# Substitutions in a minibinder against a bacterial MIP18 family-like protein

The target was a bacterial MIP18 family-like domain-containing protein.

Target sequence: METTTLTEAELKEEIVKAIKRVYDPEIPVDVYELGLIYDLKIFPVNNVYVSMTLTSPSCPSAGTLPGEVEQRIREVEGVNDVSLELTFDPPYTTEMMSEEARLELGFM

Starting binder sequence: SPNKAMQVFKLMERFGPNLNEEQLEAFIDEMVEWAKEDPDFDMSKEELREEIKEMIAEIREERARQ

The predicted pose of the binder on its target:
């Protein structure tokens, strides 16, 4: 079972892919490209820490989006445990979006 | 940066007690270095290590009594 263990870099890539399946309910861009993921760290035995925000503190998705992100990460093969922190410091700004996301939204 | 020390202790509490000693030392090393990235963090590396180890020891002792 450990004979197919991913490297940390490979595991992180799979986690990012999983996070990219989660979309903000109001903006047609995944939460990773929006810049909602402030930090993503892998610790010993593939314990995963993720820090994320929402586009605003009053966002209606505050009750569901963090859980969806956590669930997607837990589903990645090789992930042991997940700790998700929801934070609003620093406050989100559109400058946090990837350049690709800003271009896509500006051309819609 | 929000309370980095609080986040370090929270992660150590969640992930640390179930690690073996080699894994725990590696995790403590990462947490100490992560805390240092916050320029406002004023606890020394040695102080942080000691506090983390005391916390983990207390959690493990409590679990052994259950």
């Amino acid at each position: 079972m450990e004979t197919t263990t991913l490297t940390e870099a490979e595991l992180k890539e799979e986690i990012v892919k999983a996070i990219k399946r989660v979309y903000d309910p109001e903006i047609p861009v995944d939460v990773y490209e929006l810049g909602l993921i402030y930090d993503l760290k892998i610790f010993p035995v593939n314990n995963v820490y993720v820090s994320m925000t929402l586009t605003s503190p009053s966002c209606p998705s505050a009750g569901t989006l963090p859980g969806e992100v956590e669930q997607r990460i837990r589903e990645v093969e090789g992930v042991n445990d997940v700790s998700l922190e929801l934070t609003f410091d620093p406050p989100y700004t559109t400058e946090m979006m990837s350049e690709e996301a800003r271009l896509e939204l500006g051309f819609m | 940066s929000p309370n980095k020390a609080m986040q370090v202790f929270k992660l150590m509490e969640r992930f640390g007690p179930n690690l073996n000693e080699e894994q725990l030392e590696a995790f403590i090393d990462e947490m100490v270095e992560w805390a240092k990235e916050d320029p406002d963090f004023d606890m020394s590396k040695e102080e942080l290590r000691e506090e983390i180890k005391e916390m983990i020891a207390e959690i493990r002792e409590e679990r052994a009594r259950q």

Every structure and binding outcome described here came from computation rather than experiment.

## Round 1: Ser1Glu/Leu11Lys

Ser1Glu/Leu11Lys was predicted to diminish binding sharply, so the starting design remained the incumbent, the best so far. Leu11, in the binder's first helix, had rested against target Phe43 and Tyr49, while binder Ser1 only grazed target Asp89. The variant could not be placed reliably. A charge against those aromatic rings was the likelier cause, though the substitutions were not separated.

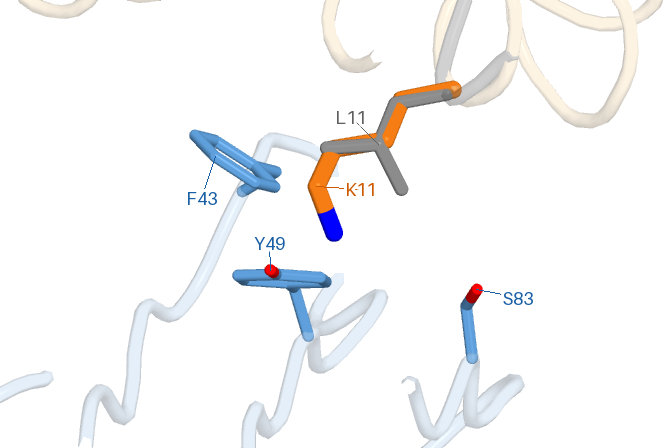
Leu11Lys overlaid on the incumbent's pose near target Phe43, Tyr49 and Ser83, with the old side chain gray, the new orange and target residues blue. Here and below, any dashes link polar atoms that lie close in one sampled model; a bond that most other predictions lack is treated as absent in the text.

## Round 2: Gln7Tyr/Glu30Ile

By the model, Gln7Tyr/Glu30Ile was less likely to bind than the incumbent and was dropped. In the first helix, Tyr7 kept glutamine's contact with target Tyr49 and also reached target Glu85. In the second, Ile30 lay against target Phe43 as glutamate had. These contacts did not explain the decline.

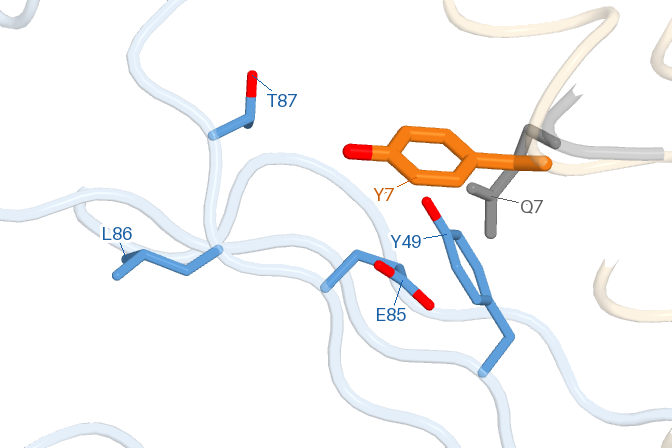
Gln7Tyr beside target Tyr49, Glu85, Leu86 and Thr87.

## Round 3: Met31Tyr/Trp34Thr

Met31Tyr/Trp34Thr was predicted to destabilize the complex severely and was discarded. From the second helix, Met31 had touched target Phe43, and Trp34 had covered target Lys41 and Tyr49. No dependable binding arrangement emerged afterward. Threonine may have offered too little nonpolar surface, or a rigid tyrosine may have fitted poorly where flexible methionine had been.

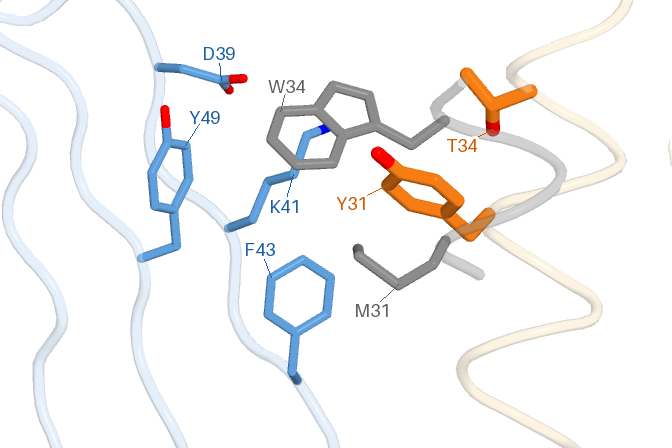
Met31Tyr/Trp34Thr overlaid on the incumbent's pose near target Asp39, Lys41, Phe43 and Tyr49.

## Round 4: Ser1Asp/Leu19Arg

With Ser1Asp/Leu19Arg, predicted binding diminished greatly, and the incumbent stood. Binder Ser1 had only brushed target Asp89, whereas Leu19, in the loop after the first helix, had leaned on target Val45. The variant's position was uncertain. Charged arginine plausibly made a poor partner for valine, although an acid at position 1, also present in round 1, could have contributed.

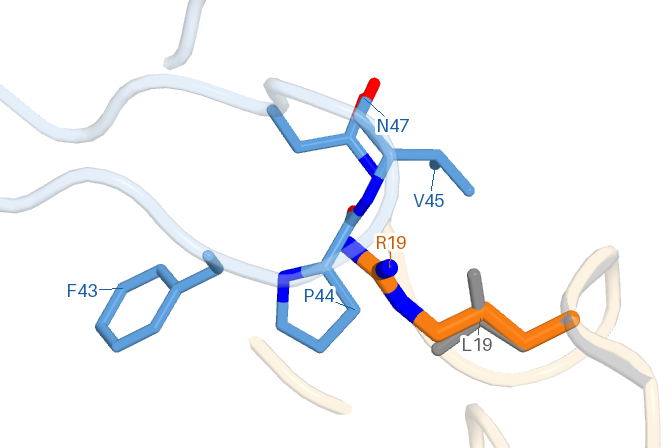
Leu19Arg superimposed on the incumbent's pose beside target Phe43, Pro44, Val45 and Asn47.

## Round 5: Gln23Ser/Phe27Leu

Gln23Ser/Phe27Leu, both in the second helix, left predicted binding about unchanged and was not adopted. Ser23 skimmed target Pro44 and Val45 as glutamine had, while Leu27 kept phenylalanine's contact with target Phe43 but lost Pro44. Elsewhere, binder Gln7 traded packing for hydrogen bonds to target Tyr49 and Glu85, binder Trp34 reached target Phe43, and binder Leu19 left target Val45. Gains and losses may have balanced.

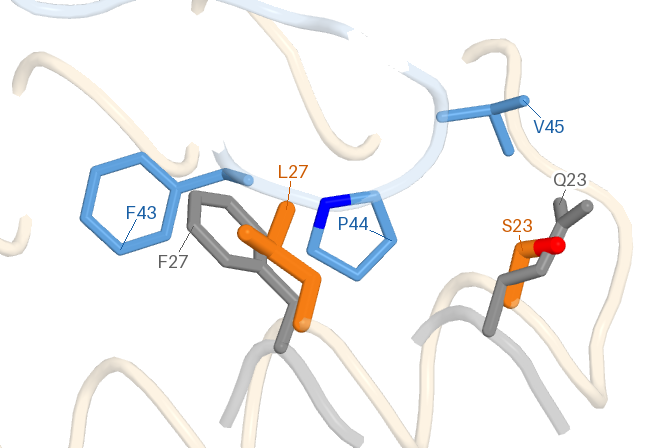
Gln23Ser/Phe27Leu with target Phe43, Pro44 and Val45.

## Round 6: Phe15Met/Gln23Phe

Phe15Met/Gln23Phe made the design far less likely to bind, by the model, and was rejected. Phe15, in the first helix, had nestled among target Phe43, Asn47, Val48, Asp81 and Ser83, while binder Gln23 was peripheral. No trustworthy complex was obtained. Methionine may have been too narrow to replace the ring, though added bulk at position 23 could also have interfered.

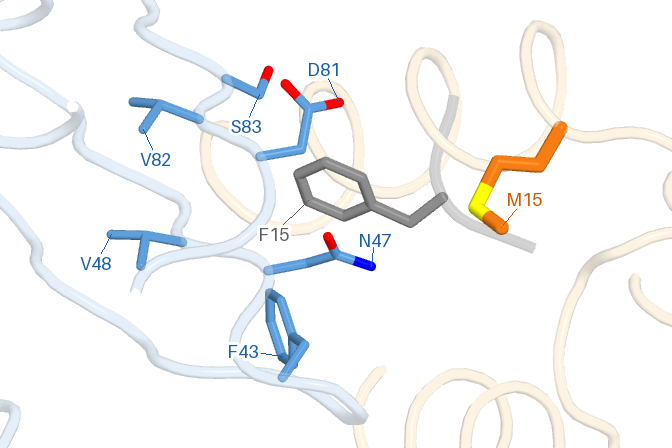
Phe15Met overlaid on the incumbent's pose among target Phe43, Asn47, Val48, Asp81, Val82 and Ser83.

## Round 7: Phe15Trp/Glu30Ser

Phe15Trp/Glu30Ser was predicted to boost binding, and this variant became the incumbent. Trp15 retained phenylalanine's partners, added target Val82 and formed a hydrogen bond to target Asp81. Ser30 still touched target Phe43, and binder Trp34 gained packing there along with a hydrogen bond to target Asp39.

Tryptophan's larger ring system and NH donor seemed well suited to a patch mixing nonpolar and polar groups. Removing a charge beside target Phe43 may also have helped, so the credit belonged to the pair.

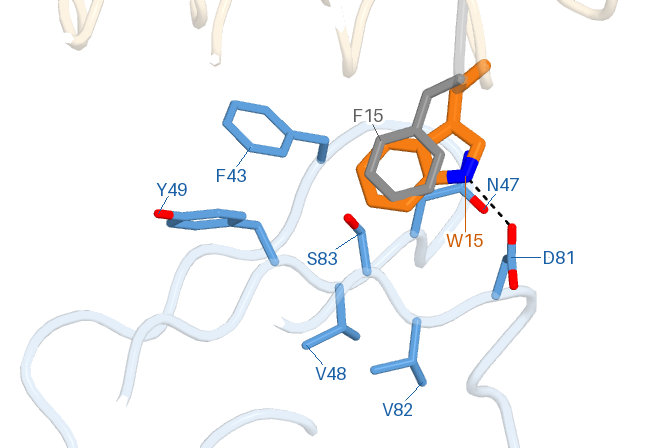
Phe15Trp among target Phe43, Asn47, Val48, Tyr49, Asp81, Val82 and Ser83.

## Round 8: Phe27Leu/Trp34Phe

Phe27Leu/Trp34Phe was predicted to stabilize the complex further, and both substitutions were carried forward. Leu27 held target Phe43 but gave up Pro44. Phe34 still covered target Lys41, Phe43 and Tyr49, without tryptophan's hydrogen bond to Asp39. Meanwhile, binder Lys4 formed a salt bridge with target Asp39, binder Ala26 met target Pro44, and binder Glu37 approached the like-charged Asp39.

The smaller side chains perhaps let the helices settle more comfortably against the target's strands, outweighing the lost hydrogen bond.

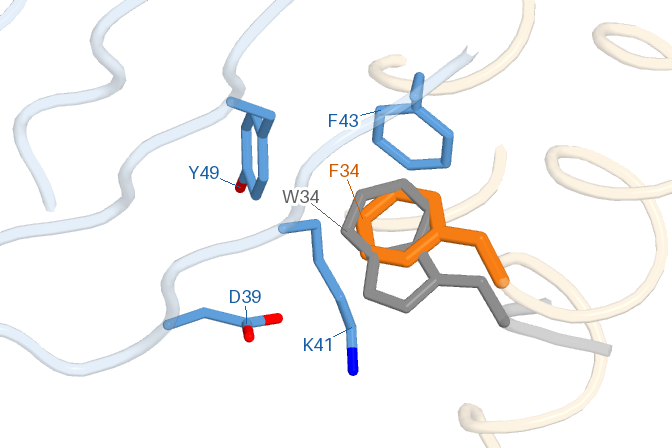
Trp34Phe beside target Asp39, Lys41, Phe43 and Tyr49.

## Round 9: Lys10Met/Glu61Ala

The modelled complex was about as stable with Lys10Met/Glu61Ala, so the incumbent stayed. Lys10, in the first helix, had grazed target Ser83, while methionine made no lasting contact. Position 61, in the third helix, had no steady partner in either form. The salt bridge from binder Lys4 to target Asp39 disappeared, suggesting that it contributed little.

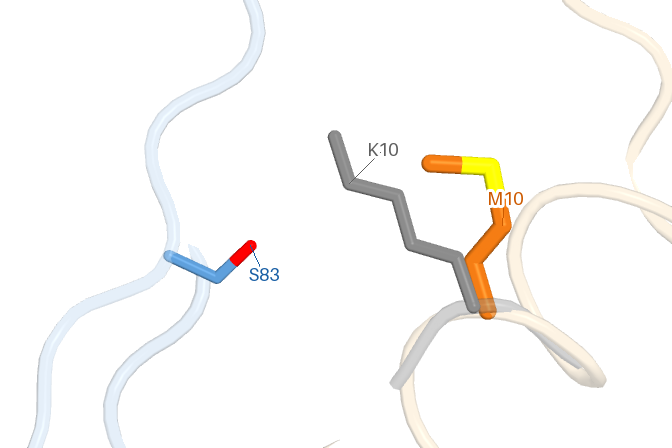
Lys10Met near target Ser83.

## Round 10: Gln23Glu/Glu33Asp

Gln23Glu/Glu33Asp was about as likely to bind as the incumbent, by the model, and was not retained. Binder Gln23 by now rested on target Val45, and similarly shaped glutamate did the same. Neither acid at position 33, also in the second helix, engaged the target consistently, which fitted the neutral result.

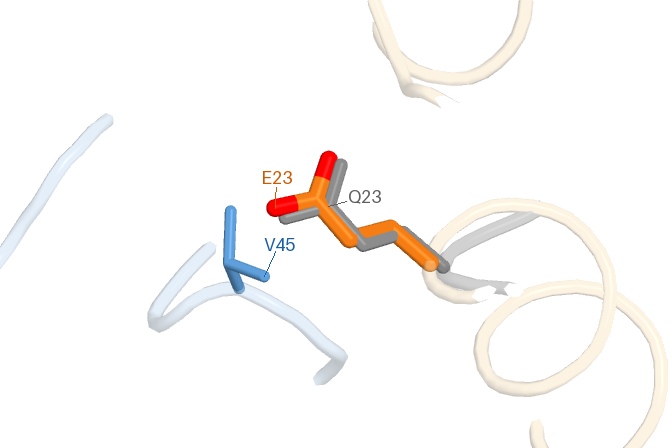
Gln23Glu next to target Val45.

## Round 11: Arg14Leu/Trp15Arg

A large loss of binding was predicted for Arg14Leu/Trp15Arg, and it was discarded. Arg14, in the first helix, had formed a salt bridge with target Asp81, hydrogen-bonded to the backbone of target Val82 and touched target Ser83, despite the nearby positive charge of target Arg74. Binder Trp15 had filled the adjoining patch. The variant found no convincing placement. Leucine could not reproduce arginine's polar bonds, nor arginine tryptophan's broad aromatic face, and either loss might have been enough.

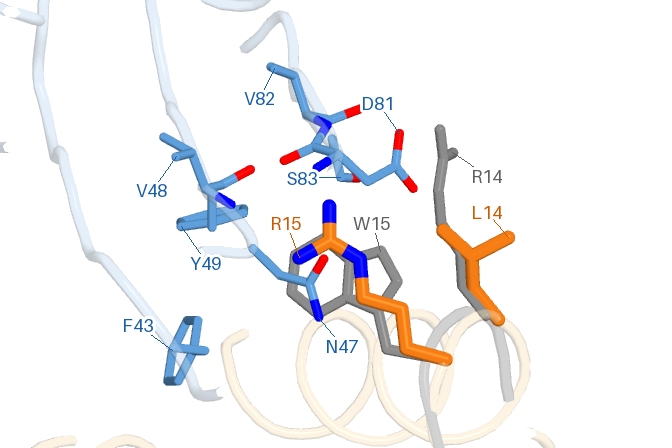
Arg14Leu/Trp15Arg overlaid on the incumbent's pose near target Phe43, Tyr49, Asp81, Val82 and Ser83.

## Round 12: Gln7Met/Phe34His

Gln7Met/Phe34His strongly destabilized the predicted complex, leaving the incumbent in place. Met7 kept target Tyr49 but lost Glu85, while His34 kept target Lys41 and Phe43 but lost Tyr49. Binder Lys4 also lost its salt bridge. Smaller, more polar histidine probably covered the aromatic patch less well, although methionine's share remained unknown.

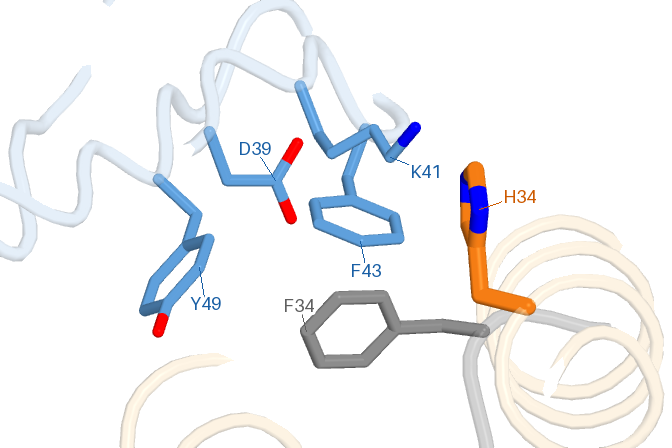
Phe34His with target Asp39, Lys41, Phe43 and Tyr49.

## Round 13: Lys4Arg/Gln7Arg

Predicted binding hardly moved with Lys4Arg/Gln7Arg, and neither substitution was kept. Arg4, early in the first helix, lost lysine's salt bridge to target Asp39. Arg7 preserved packing against target Tyr49 and Glu85 and added a salt bridge to the latter. One ion pair may have replaced the other, or both may have mattered little, as is common where water competes for charges.

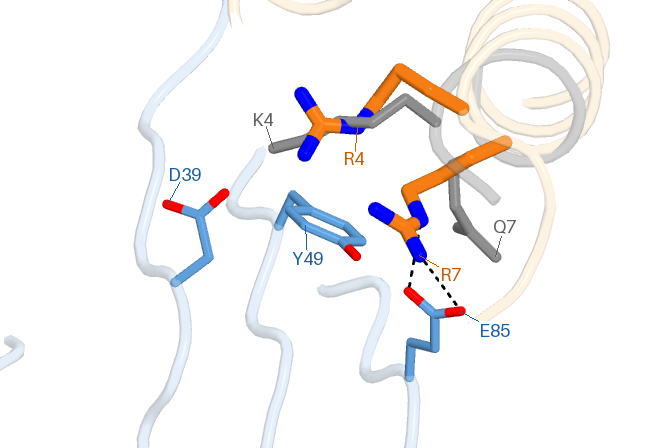
Lys4Arg/Gln7Arg near target Asp39, Tyr49 and Glu85.

## Round 14: Gln23His/Ser30Trp

By the model, Gln23His/Ser30Trp was much less likely to bind, and it was set aside. Position 23 shifted from target Val45 to Pro44, while Trp30 touched target Phe43 as serine had. Binder Lys4, Gln7 and Ala26 lost their respective contacts with target Asp39, Tyr49 and Pro44. Such scattered losses suggested that the bulky tryptophan had shifted the binder, though histidine could have played a part.

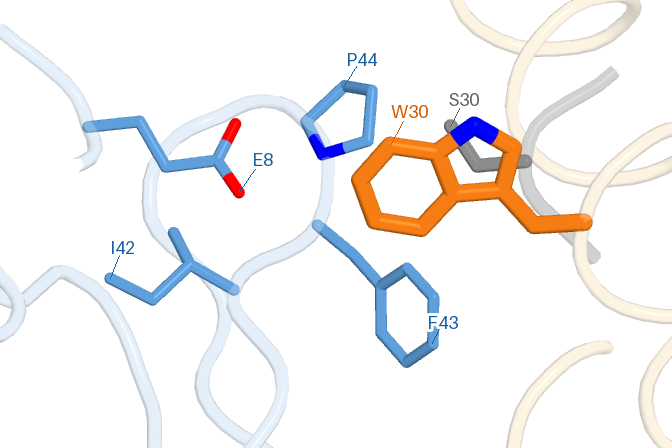
Ser30Trp beside target Glu8, Ile42, Phe43 and Pro44.

## Round 15: Ser30Tyr/Phe34Trp

Ser30Tyr/Phe34Trp was predicted to diminish binding steeply, so the incumbent held. Tyr30 stayed against target Phe43, but Trp34 lost that ring while keeping target Lys41 and Tyr49. Binder Lys4, Gln7 and Arg14 parted from target Asp39, Tyr49 and Ser83, respectively. Earlier incumbents had accommodated Trp34, so crowding at position 30 was again plausible, perhaps compounded by partly undoing round 8.

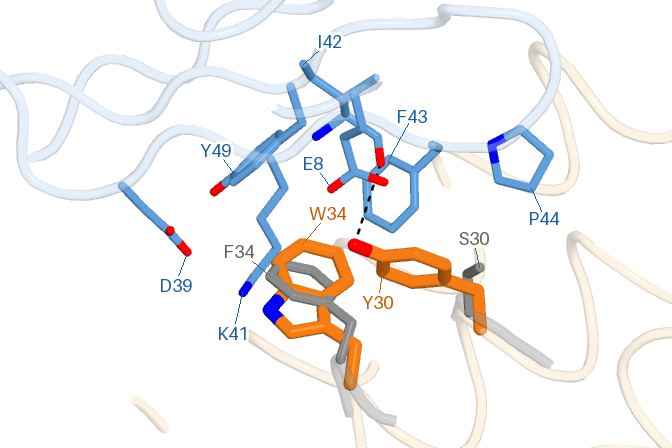
Ser30Tyr/Phe34Trp near target Asp39, Lys41, Phe43, Pro44 and Tyr49.

## Round 16: Trp15Phe/Met31Leu

A less stable complex was predicted for Trp15Phe/Met31Leu, which was dropped. Phe15 retained most of tryptophan's packing but lost target Tyr49 and the hydrogen bond to target Asp81. Leu31 touched target Phe43 as methionine had. Binder Leu11 regained that same ring, and binder Arg14 left target Ser83. The losses at position 15 offered the simplest explanation, without excluding a cost from Leu31.

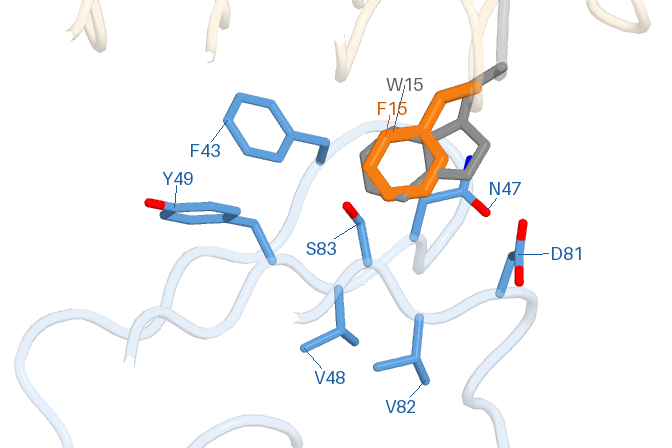
Trp15Phe among target Phe43, Asn47, Val48, Tyr49, Asp81, Val82 and Ser83.

## Round 17: Leu11Phe/Glu37Arg

Leu11Phe/Glu37Arg diminished predicted binding and was not carried forward. Phe11 added target Phe43 to leucine's contact with Tyr49. In the second helix, Glu37 had paired with target Lys41 near the like-charged Asp39, and Arg37 reversed that attraction and repulsion. Binder Lys4 lost target Asp39, binder Arg14 lost target Ser83, and binder Gln7 exchanged packing on target Glu85 for hydrogen bonds to it and Tyr49. These mixed changes gave no clear cause.

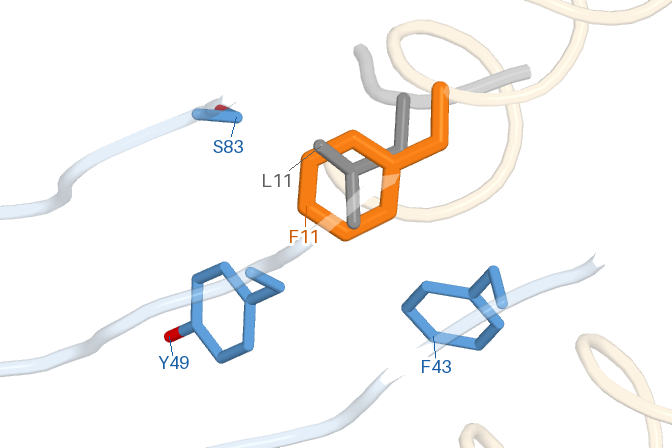
Leu11Phe beside target Phe43, Tyr49 and Ser83.

## Round 18: Trp15Thr/Gln23Met

With Trp15Thr/Gln23Met, the design was far less likely to bind, by the model, and the incumbent remained. Binder Trp15 had spanned the patch from target Phe43 to Asp81, and binder Gln23 had touched target Val45. The variant could not be positioned with confidence. Because position 23 had tolerated serine and glutamate, replacing the large ring with small threonine was the stronger suspect.

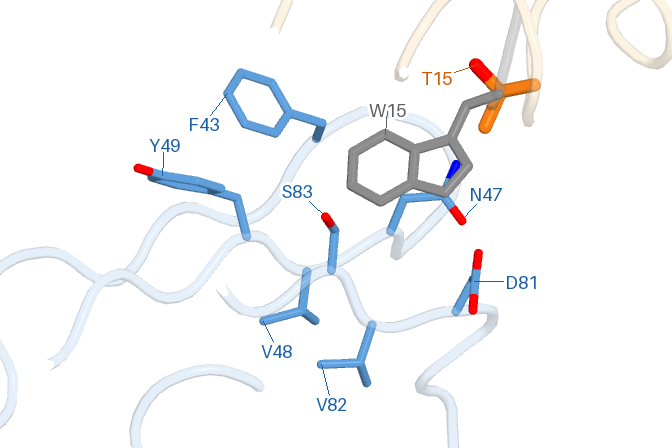
Trp15Thr superimposed on the incumbent's pose near target Phe43, Asn47, Val48, Tyr49 and Asp81.

## Round 19: Lys10Met/Trp15Phe

Lys10Met/Trp15Phe was predicted to destabilize the complex and was rejected. Met10 lost lysine's faint contact with target Ser83, and Phe15 again lacked target Tyr49 and the hydrogen bond to target Asp81. Binder Lys4 lost its salt bridge, while binder Gln7 swapped packing on target Tyr49 for hydrogen bonds to it and Glu85. Since Lys10Met had appeared harmless in round 9, the result pointed to a preference for tryptophan at position 15.

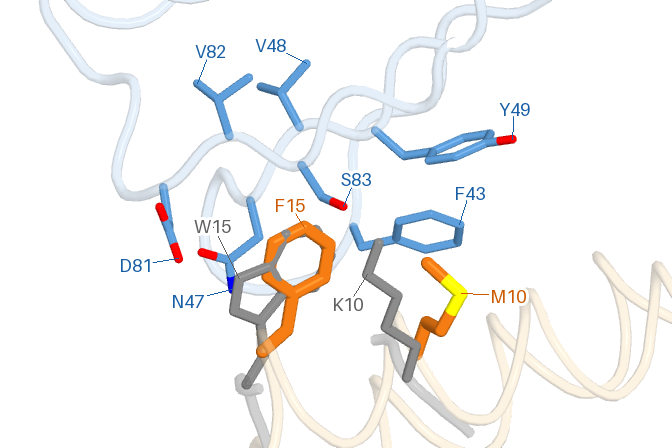
Lys10Met/Trp15Phe with target Phe43, Asn47, Val48, Tyr49, Asp81, Val82 and Ser83.

## The final design: Phe15Trp/Phe27Leu/Glu30Ser/Trp34Phe

The best design overall combined the substitutions of rounds 7 and 8. It was predicted to bind far better than the starting design, and its interface was modelled with confidence.

Final binder sequence: SPNKAMQVFKLMERWGPNLNEEQLEALIDSMVEFAKEDPDFDMSKEELREEIKEMIAEIREERARQ

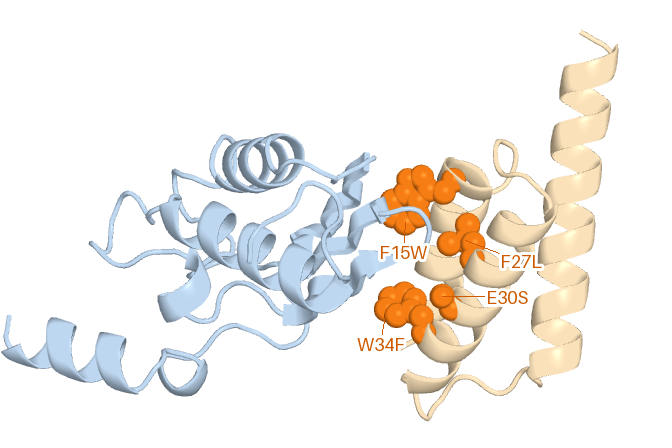
The whole final complex, with the target pale blue, the binder pale orange and side chains that differ from the start as orange spheres.

## What this target wanted from a binder

The predictions favored two helices covering the target's strands around Phe43 and Tyr49. Binder position 15 did best with tryptophan, which combined broad packing with a hydrogen bond to target Asp81, while neighboring Arg14 supplied a salt bridge and a backbone hydrogen bond. Binder Leu11, Leu27, Met31 and Phe34 gave the target's rings nonpolar partners of moderate size, with a small serine at position 30. At the rim, binder position 23 accepted serine or glutamate, and salt bridges from positions 4 and 7 made little apparent difference.

The predictions disfavored designs with a nonaromatic residue at binder position 15, a polar replacement at 34, a bulky ring at 30, or a positive charge in place of Leu11 or Leu19. Because substitutions came in pairs, each preference remained an inference, but the designs predicted to bind best matched side chain size and polarity to the local surface, and added contacts alone did not ensure a gain.